The target was the DNA oxidative demethylase AlkB from Pseudomonadota.

Target sequence: MSTLSLFDPVPGNVLTLDTGLIALPGLALPYAASLAQAVQELVHSVPWRHMQVPSGHRMSAAQSSCGDLGWISDEHGYRYSPTDPQSGLAWPAMPAIFKELLTHIAQESGQGPFQPDTCLINYYDEQAHMSLHQDRNERDLQHPIVSVSLGREALFLWGGAKRSDPVRTLRLRDGDVLVWWGPSRLNFHGVRRLEGPAHPLWGTGRVNLTFRKAG

Starting minibinder sequence: DEVKRLLDKYAELIDENPYGFKYNEKDIEELAEFVIEAIRNGLKDEDILDKARAFANYFYNEALIEELRKLD

Co-folded model of the target and the binder:
Amino acid sequence: MSTLSLFDPVPGNVLTLDTGLIALPGLALPYAASLAQAVQELVHSVPWRHMQVPSGHRMSAAQSSCGDLGWISDEHGYRYSPTDPQSGLAWPAMPAIFKELLTHIAQESGQGPFQPDTCLINYYDEQAHMSLHQDRNERDLQHPIVSVSLGREALFLWGGAKRSDPVRTLRLRDGDVLVWWGPSRLNFHGVRRLEGPAHPLWGTGRVNLTFRKAG
Amino acid sequence: DEVKRLLDKYAELIDENPYGFKYNEKDIEELAEFVIEAIRNGLKDEDILDKARAFANYFYNEALIEELRKLD
């Protein structure tokens, strides 16, 4: 099993990693301080929570959300809701800086324009992981997934259309962007663990922003 | 026979818990060792092997992943 260093090259290049998967190494770095501020503000309204899967286990990563819809996991399954069940309120609007970043990603990737109505925000501490899964709760799977990494490095798992397909390990660093669609839209993926040195802003933690059109 | 039964059990647990669940690491290692031994003793049933691959990937069991790759 080999781990490829996704981001040894100069930031800003577009790398094709699979049919329907590209990386834009370091593209979000110029936005890092503004993104951190936006996430901190969102967490005031939508505090970090560890959602339960239907079996009752709690996810080791914590979640927050913004946009018209937010992804929910609990004993009743997985779905999108216009309201946060914890507060009973609508999710906060997607910050302007997120939309600015998405415009930049669209320009550099040639994928877009993006029309997300949700951003799932995952926080990983040193103990967190996310097992191989698919993003399949969205109504129209023709829309791409955009994933933005902030903070400490992660070992990202990239599989195929079946959980049994071979898995690659990709090292995702602060500011790295992934976009997947089409043939890769339903590929299994996950986060094995965090690695590498503490981040100046996020310490030993990592934040992931996952933009989707859910509705 | 016993390997198949255990892999079927975990396949159901994995389907119910796609994002992960809290598990006994010793149980996972023991099943992985049983599967590795079965492979070395000539296990060829592709349905069982496919379940073994899903199991190994879900729990990220490196020893079993490597053993299964030798079959490809």

All structures and binding outcomes described here were computed, not measured.

We began with F21I/A54R, which the calculation disfavored relative to the starting design, our baseline. The binder's Phe21, in a loop, had rested against target His57, and its Ala54, on helix 3, against target Arg163 and Ser164. The variant could not be placed reliably on the target. An arginine facing Arg163 may have brought crowding and charge repulsion, though the two edits were not separated.

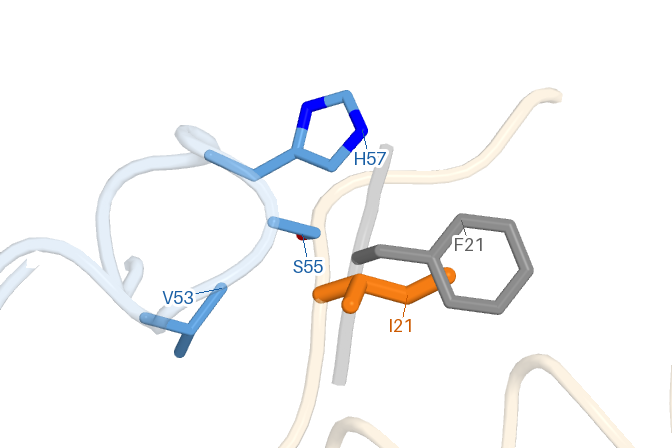
F21I is shown near target Val53, Ser55 and His57, with the old side chain in gray, the new one in orange and the target's residues in blue. These views use one predicted model apiece and draw its polar contacts as dashes; the text follows the consensus of the predictions, so the two can differ.

Next came R53Q/A54L, and it was strongly disfavored. In the baseline, both of these helix 3 positions leaned on target Ser164, with Ala54 also meeting target Arg163. No trustworthy pose emerged after the edits. Leucine may have been too long for the space beside that target loop, or the binder may have missed its Arg53.

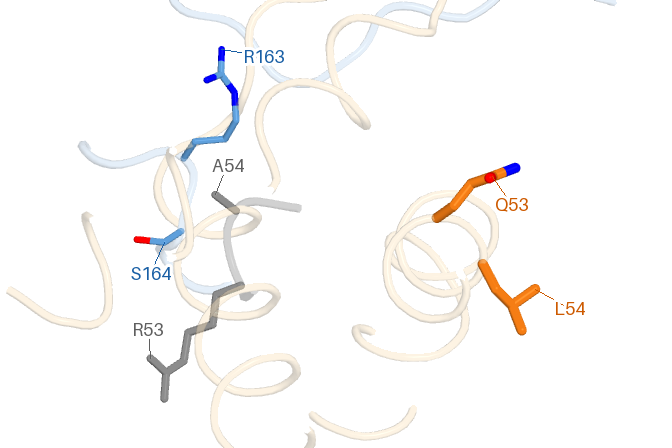
R53Q/A54L is overlaid on the baseline pose beside target Arg163 and Ser164.

With Y19L, the calculation showed no real preference, so the baseline stood. The binder's loop residue Tyr19 had nestled among target Met59, Trp71, Tyr78 and His133, and leucine reached the same partners. This largely aromatic patch apparently accepted a hydrophobic side chain without needing tyrosine's ring or hydroxyl.

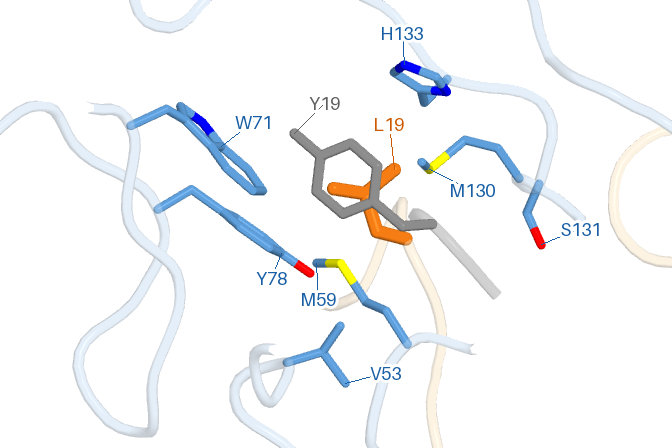
Y19L appears among target residues including Met59, Trp71, Tyr78 and His133.

One position along, G20N was likewise neither favored nor disfavored, and it was not kept. Binder Gly20 had only grazed target Val53 and Ser131. Asparagine also brushed target Arg58, Met59, Ser60 and His129, but none of these became a firm contact, which may explain why its longer reach gained nothing.

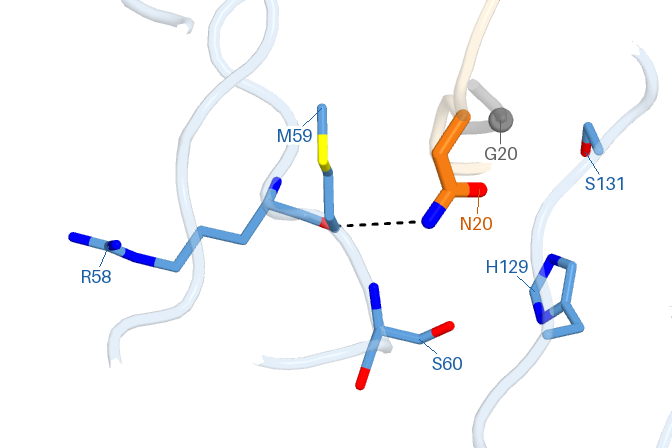
G20N is drawn with target Arg58, Met59, Ser60, His129 and Ser131.

The pair D50L/R69F was heavily disfavored. On the binder, Asp50 in helix 3 had hydrogen-bonded to target Ser164, and Arg69 in helix 4 to the backbone of target Val167. Neither replacement side chain could form such a bond, and the variant had no dependable pose. Losing polar partners was a plausible cause, although the share of each edit remained unknown.

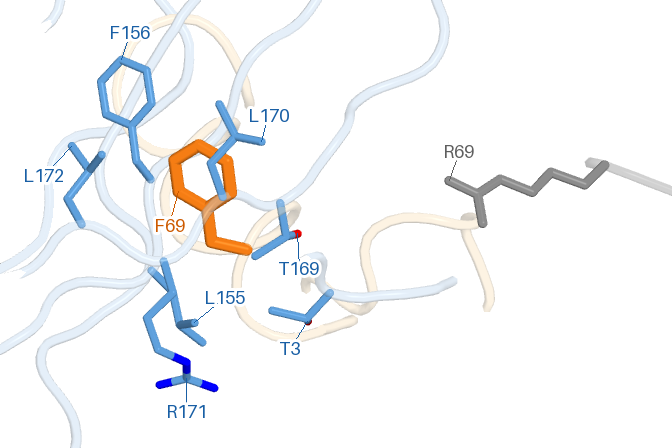
R69F is superimposed on the baseline pose near target residues including Phe156, Thr169, Leu170 and Arg171.

We then came to N57K, which the calculation disfavored. From helix 3, binder Asn57 had hydrogen-bonded to the backbone of target Arg163 and Asp165 while lying against Val167. With lysine, the binder's placement became uncertain. A short amide can both donate and accept hydrogen bonds, and a long, charged side chain that only donates probably could not match that stretch of backbone.

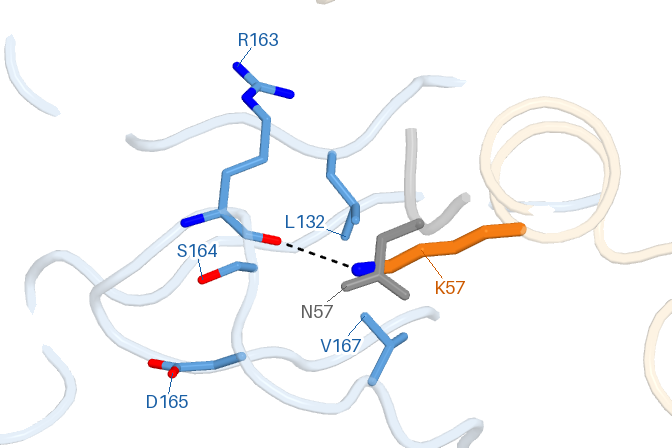
N57K is shown with target Leu132, Arg163, Ser164, Asp165 and Val167.

Y19L/R69K came out about level with the baseline and was set aside. Binder Leu19 again kept the tyrosine's partners. Lys69 gave up the arginine's bond to the backbone of target Val167 and found no lasting replacement, while binder Phe21 slipped off target His57. Neither lost contact seemed essential.

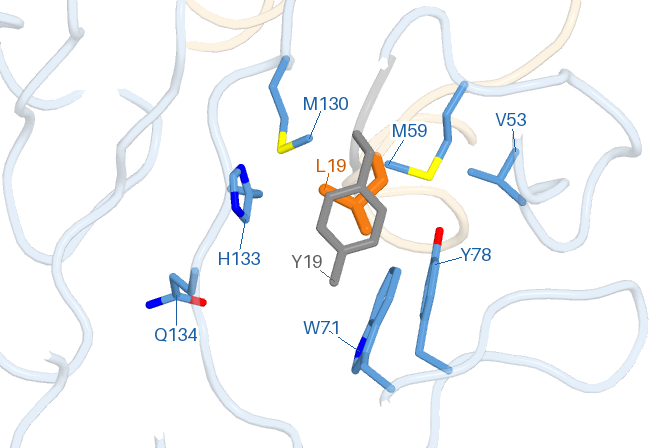
Y19L is pictured with target residues including Met59, Trp71, Tyr78, His133 and Gln134.

The calculation strongly disfavored N57K/R69N. Both binder side chains that had bonded to the target backbone between Arg163 and Val167 were replaced, and no reliable pose remained. The setback was larger than with N57K alone, suggesting that binder Arg69 mattered more once Asn57 was gone, or that asparagine suited position 69 poorly.

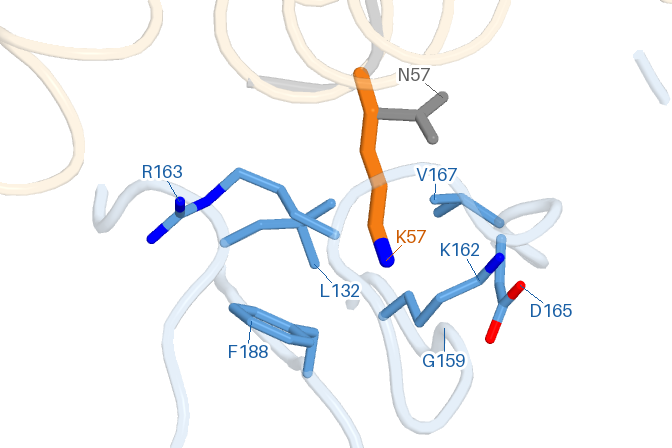
N57K is laid onto the baseline pose among target residues including Arg163, Asp165 and Val167.

Back in the binder's loop, K22D was strongly favored and became the baseline. Lys22 had made only glancing contact with target His57, and Asp22 did the same. Elsewhere, binder Tyr60 traded its hydrogen bond with target Thr169 for simple packing. These contacts did not explain so large a gain. One possibility was that a negative charge better suited the neighborhood of target His57 and Arg58.

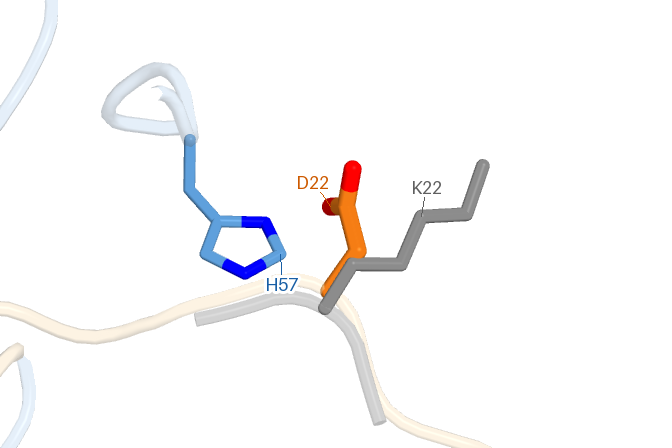
K22D is shown beside target His57.

On that background, E12K/A54V was favored, and both edits were carried forward. Position 12, on binder helix 1, had no persistent target contact before or after. Val54 sat against target Arg163 and Ser164 as alanine had, while binder Tyr58 lost its contact with Arg163. Valine may have filled the space more snugly, but the charge reversal at position 12 could also have contributed.

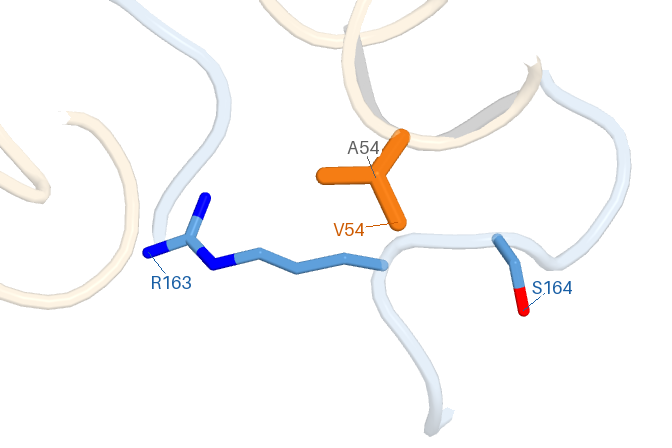
A54V is drawn against target Arg163 and Ser164.

G20K/F21V was sharply disfavored by the calculation. Binder Gly20 had lightly touched target Val53, His57 and Ser131, and binder Phe21 had just reached His57. The variant gave no pose firm enough to interpret. A long, positive side chain followed by a branched one might have altered the loop's shape or charge unhelpfully.

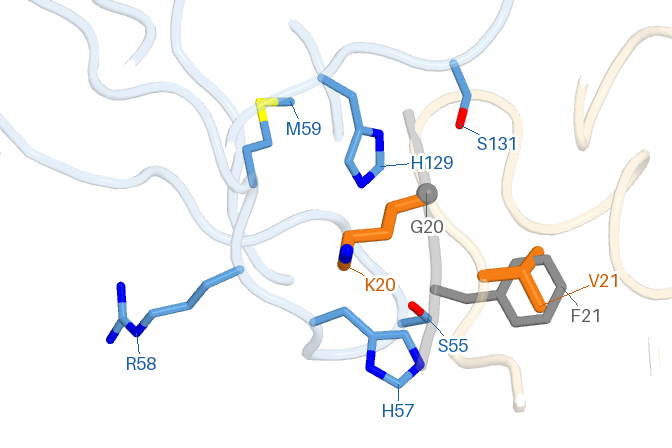
G20K/F21V appears with target Ser55, His57, Arg58, Met59, His129 and Ser131.

For G20V/R53K, the result was again a strongly disfavored design. Binder Val20 now pressed against target Val53 and His57, which glycine had merely skimmed, and Lys53 retained arginine's contact with target Ser164. The contacts alone therefore offered no explanation. Glycine allows backbone angles that valine resists, so loop strain was a possibility, though the edit at position 53 could not be excluded.

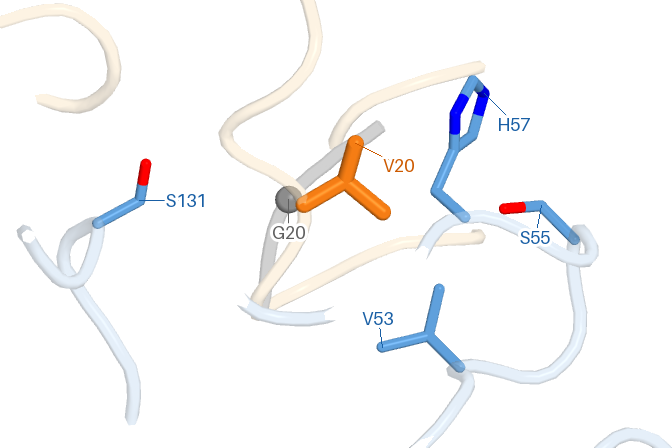
G20V is shown near target Val53, Ser55, His57 and Ser131.

We turned to Y19L/F21N, which the calculation favored, making it the baseline. Binder Leu19 held on to target Trp71, Tyr78 and His133 but not Met59, and Asn21 lightly touched target Ser55 as well as His57. Binder Tyr58 regained target Arg163, while binder Asn17 lost its hydrogen bond to target Ser55. In this new baseline, the binder's Gly20 backbone bonded to Ser55, and its Asp22 to His57.

Because Y19L had been neutral earlier, replacing a little-used phenylalanine with a small polar residue may have helped the loop settle. The background had changed, however, so the credit belonged to the pair.

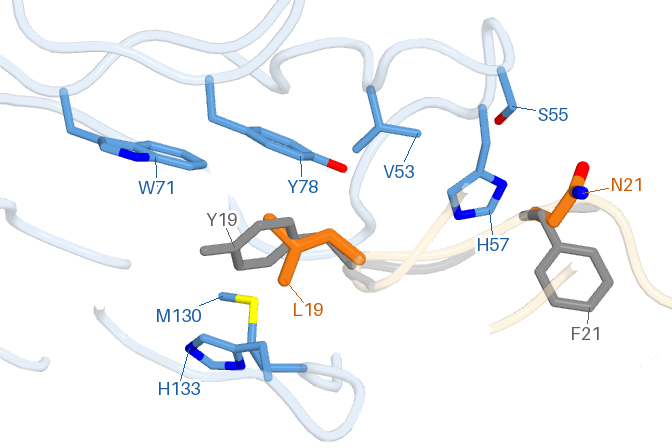
Y19L/F21N is pictured among target residues including Ser55, His57, Trp71, Tyr78 and His133.

In the same loop, P18Y was disfavored. Binder Pro18 had only skirted target Tyr78, Ser131, Leu132 and Arg163, whereas tyrosine lay against target Val53 and hydrogen-bonded to Ser55. The backbones of binder Ile14 and Asn17 gained bonds to target Arg163 and Tyr78, respectively, and Asn17 met target His133. Yet binder Tyr58 lost its packing against Arg163. That loss, or the loss of proline's rigidity, may have outweighed the additions.

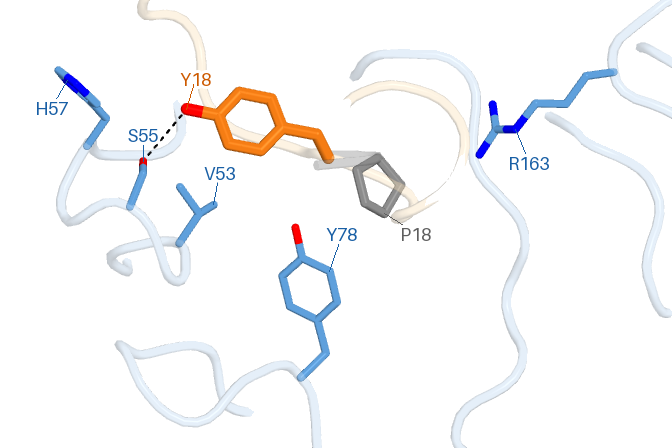
P18Y is drawn with target Val53, Ser55, His57, Tyr78 and Arg163.

G20L/D22Q was disfavored by a wide margin. The binder shifted on the target, and its backbone hydrogen bond at position 20 moved from target Ser55 to Ser131. Gln22 only brushed target His57, where aspartate had formed a hydrogen bond, and binder Tyr58 came away from target Arg163. Added bulk, lost negative charge or both could have unseated the loop.

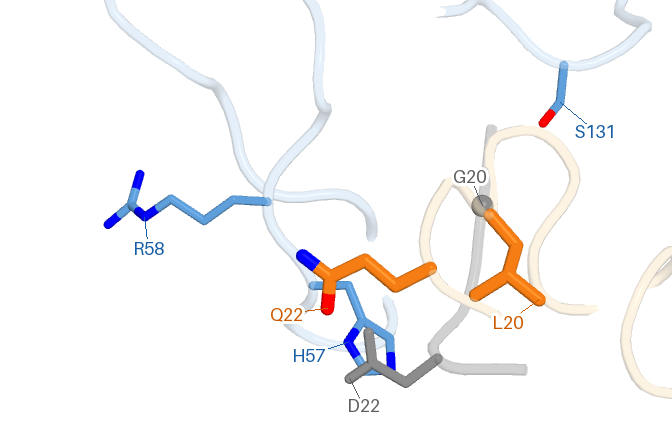
G20L/D22Q is shown beside target His57, Arg58 and Ser131.

On helix 3, Y58I was strongly disfavored by the calculation. Binder Tyr58 had hydrogen-bonded to target Ser131 and rested against both Ser131 and Arg163, while isoleucine met only target Leu132. New contacts elsewhere, including a salt bridge from binder Asp15 to target Arg163, did not compensate. The site seemed to need tyrosine's reach, flat ring and hydroxyl.

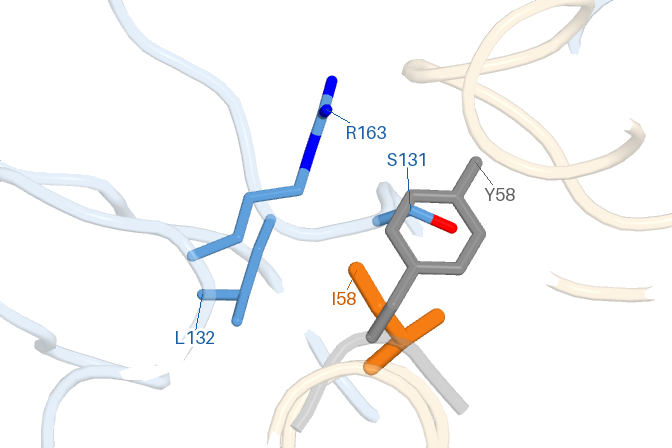
Y58I appears with target Ser131, Leu132 and Arg163.

The edit L19M was heavily disfavored as well. Methionine kept leucine's contacts with target Trp71, Tyr78 and His133, added Met59, and bonded to Tyr78 through its own backbone. Binder Asn17 and the Pro18 backbone gained hydrogen bonds to target Ser55 and Arg163, respectively, but binder Asp22 lost its bond to target His57. The more flexible side chain may have rearranged the loop at that bond's expense, though the contacts did not clearly account for the size of the drop.

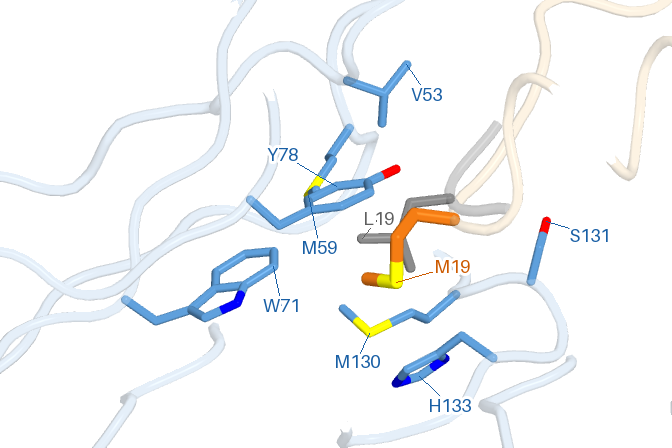
L19M is shown among target residues including Met59, Trp71, Tyr78 and His133.

The best design overall thus carried E12K/Y19L/F21N/K22D/A54V. The calculation strongly favored it over the start and predicted its interface with confidence.

Final minibinder sequence: DEVKRLLDKYAKLIDENPLGNDYNEKDIEELAEFVIEAIRNGLKDEDILDKARVFANYFYNEALIEELRKLD

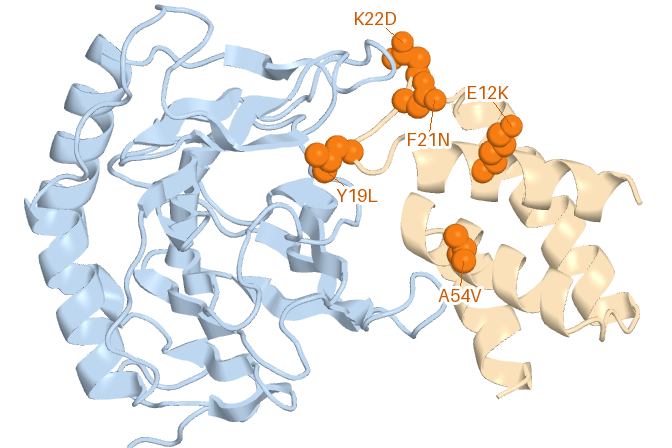
The whole final complex is shown with the target in pale blue, the binder in pale orange and the side chains that differ from the start as orange spheres.

So what did this target want from a binder? In the binder's loop, the predictions favored leucine at position 19 against target Trp71, Tyr78 and His133, glycine at 20 with its backbone bonded to target Ser55, a small polar asparagine at 21, and an acidic residue at 22 beside target His57. That aspartate was the clearest gain from a single edit.

Along binder helix 3, they favored the amide of Asn57 for the target backbone at Arg163 and Asp165, and the ring and hydroxyl of Tyr58 for target Ser131 and Arg163. Paired edits gave less direct support to Asp50, Arg53 and a compact Val54 around target Ser164. Binder Ile14 against target Arg163, and binder Tyr60 against target Leu157, Thr169 and Arg192, completed the modelled interface but were never varied.

The predictions argued against tyrosine at binder position 18, methionine at 19, lysine at 57 and isoleucine at 58. On the evidence of pairs only, they also discouraged lysine, valine or leucine at 20 and long side chains at 54. Extra contacts were no guarantee of better predicted binding, and keeping the loop's fit and the polar anchors of helix 3 appeared to matter more.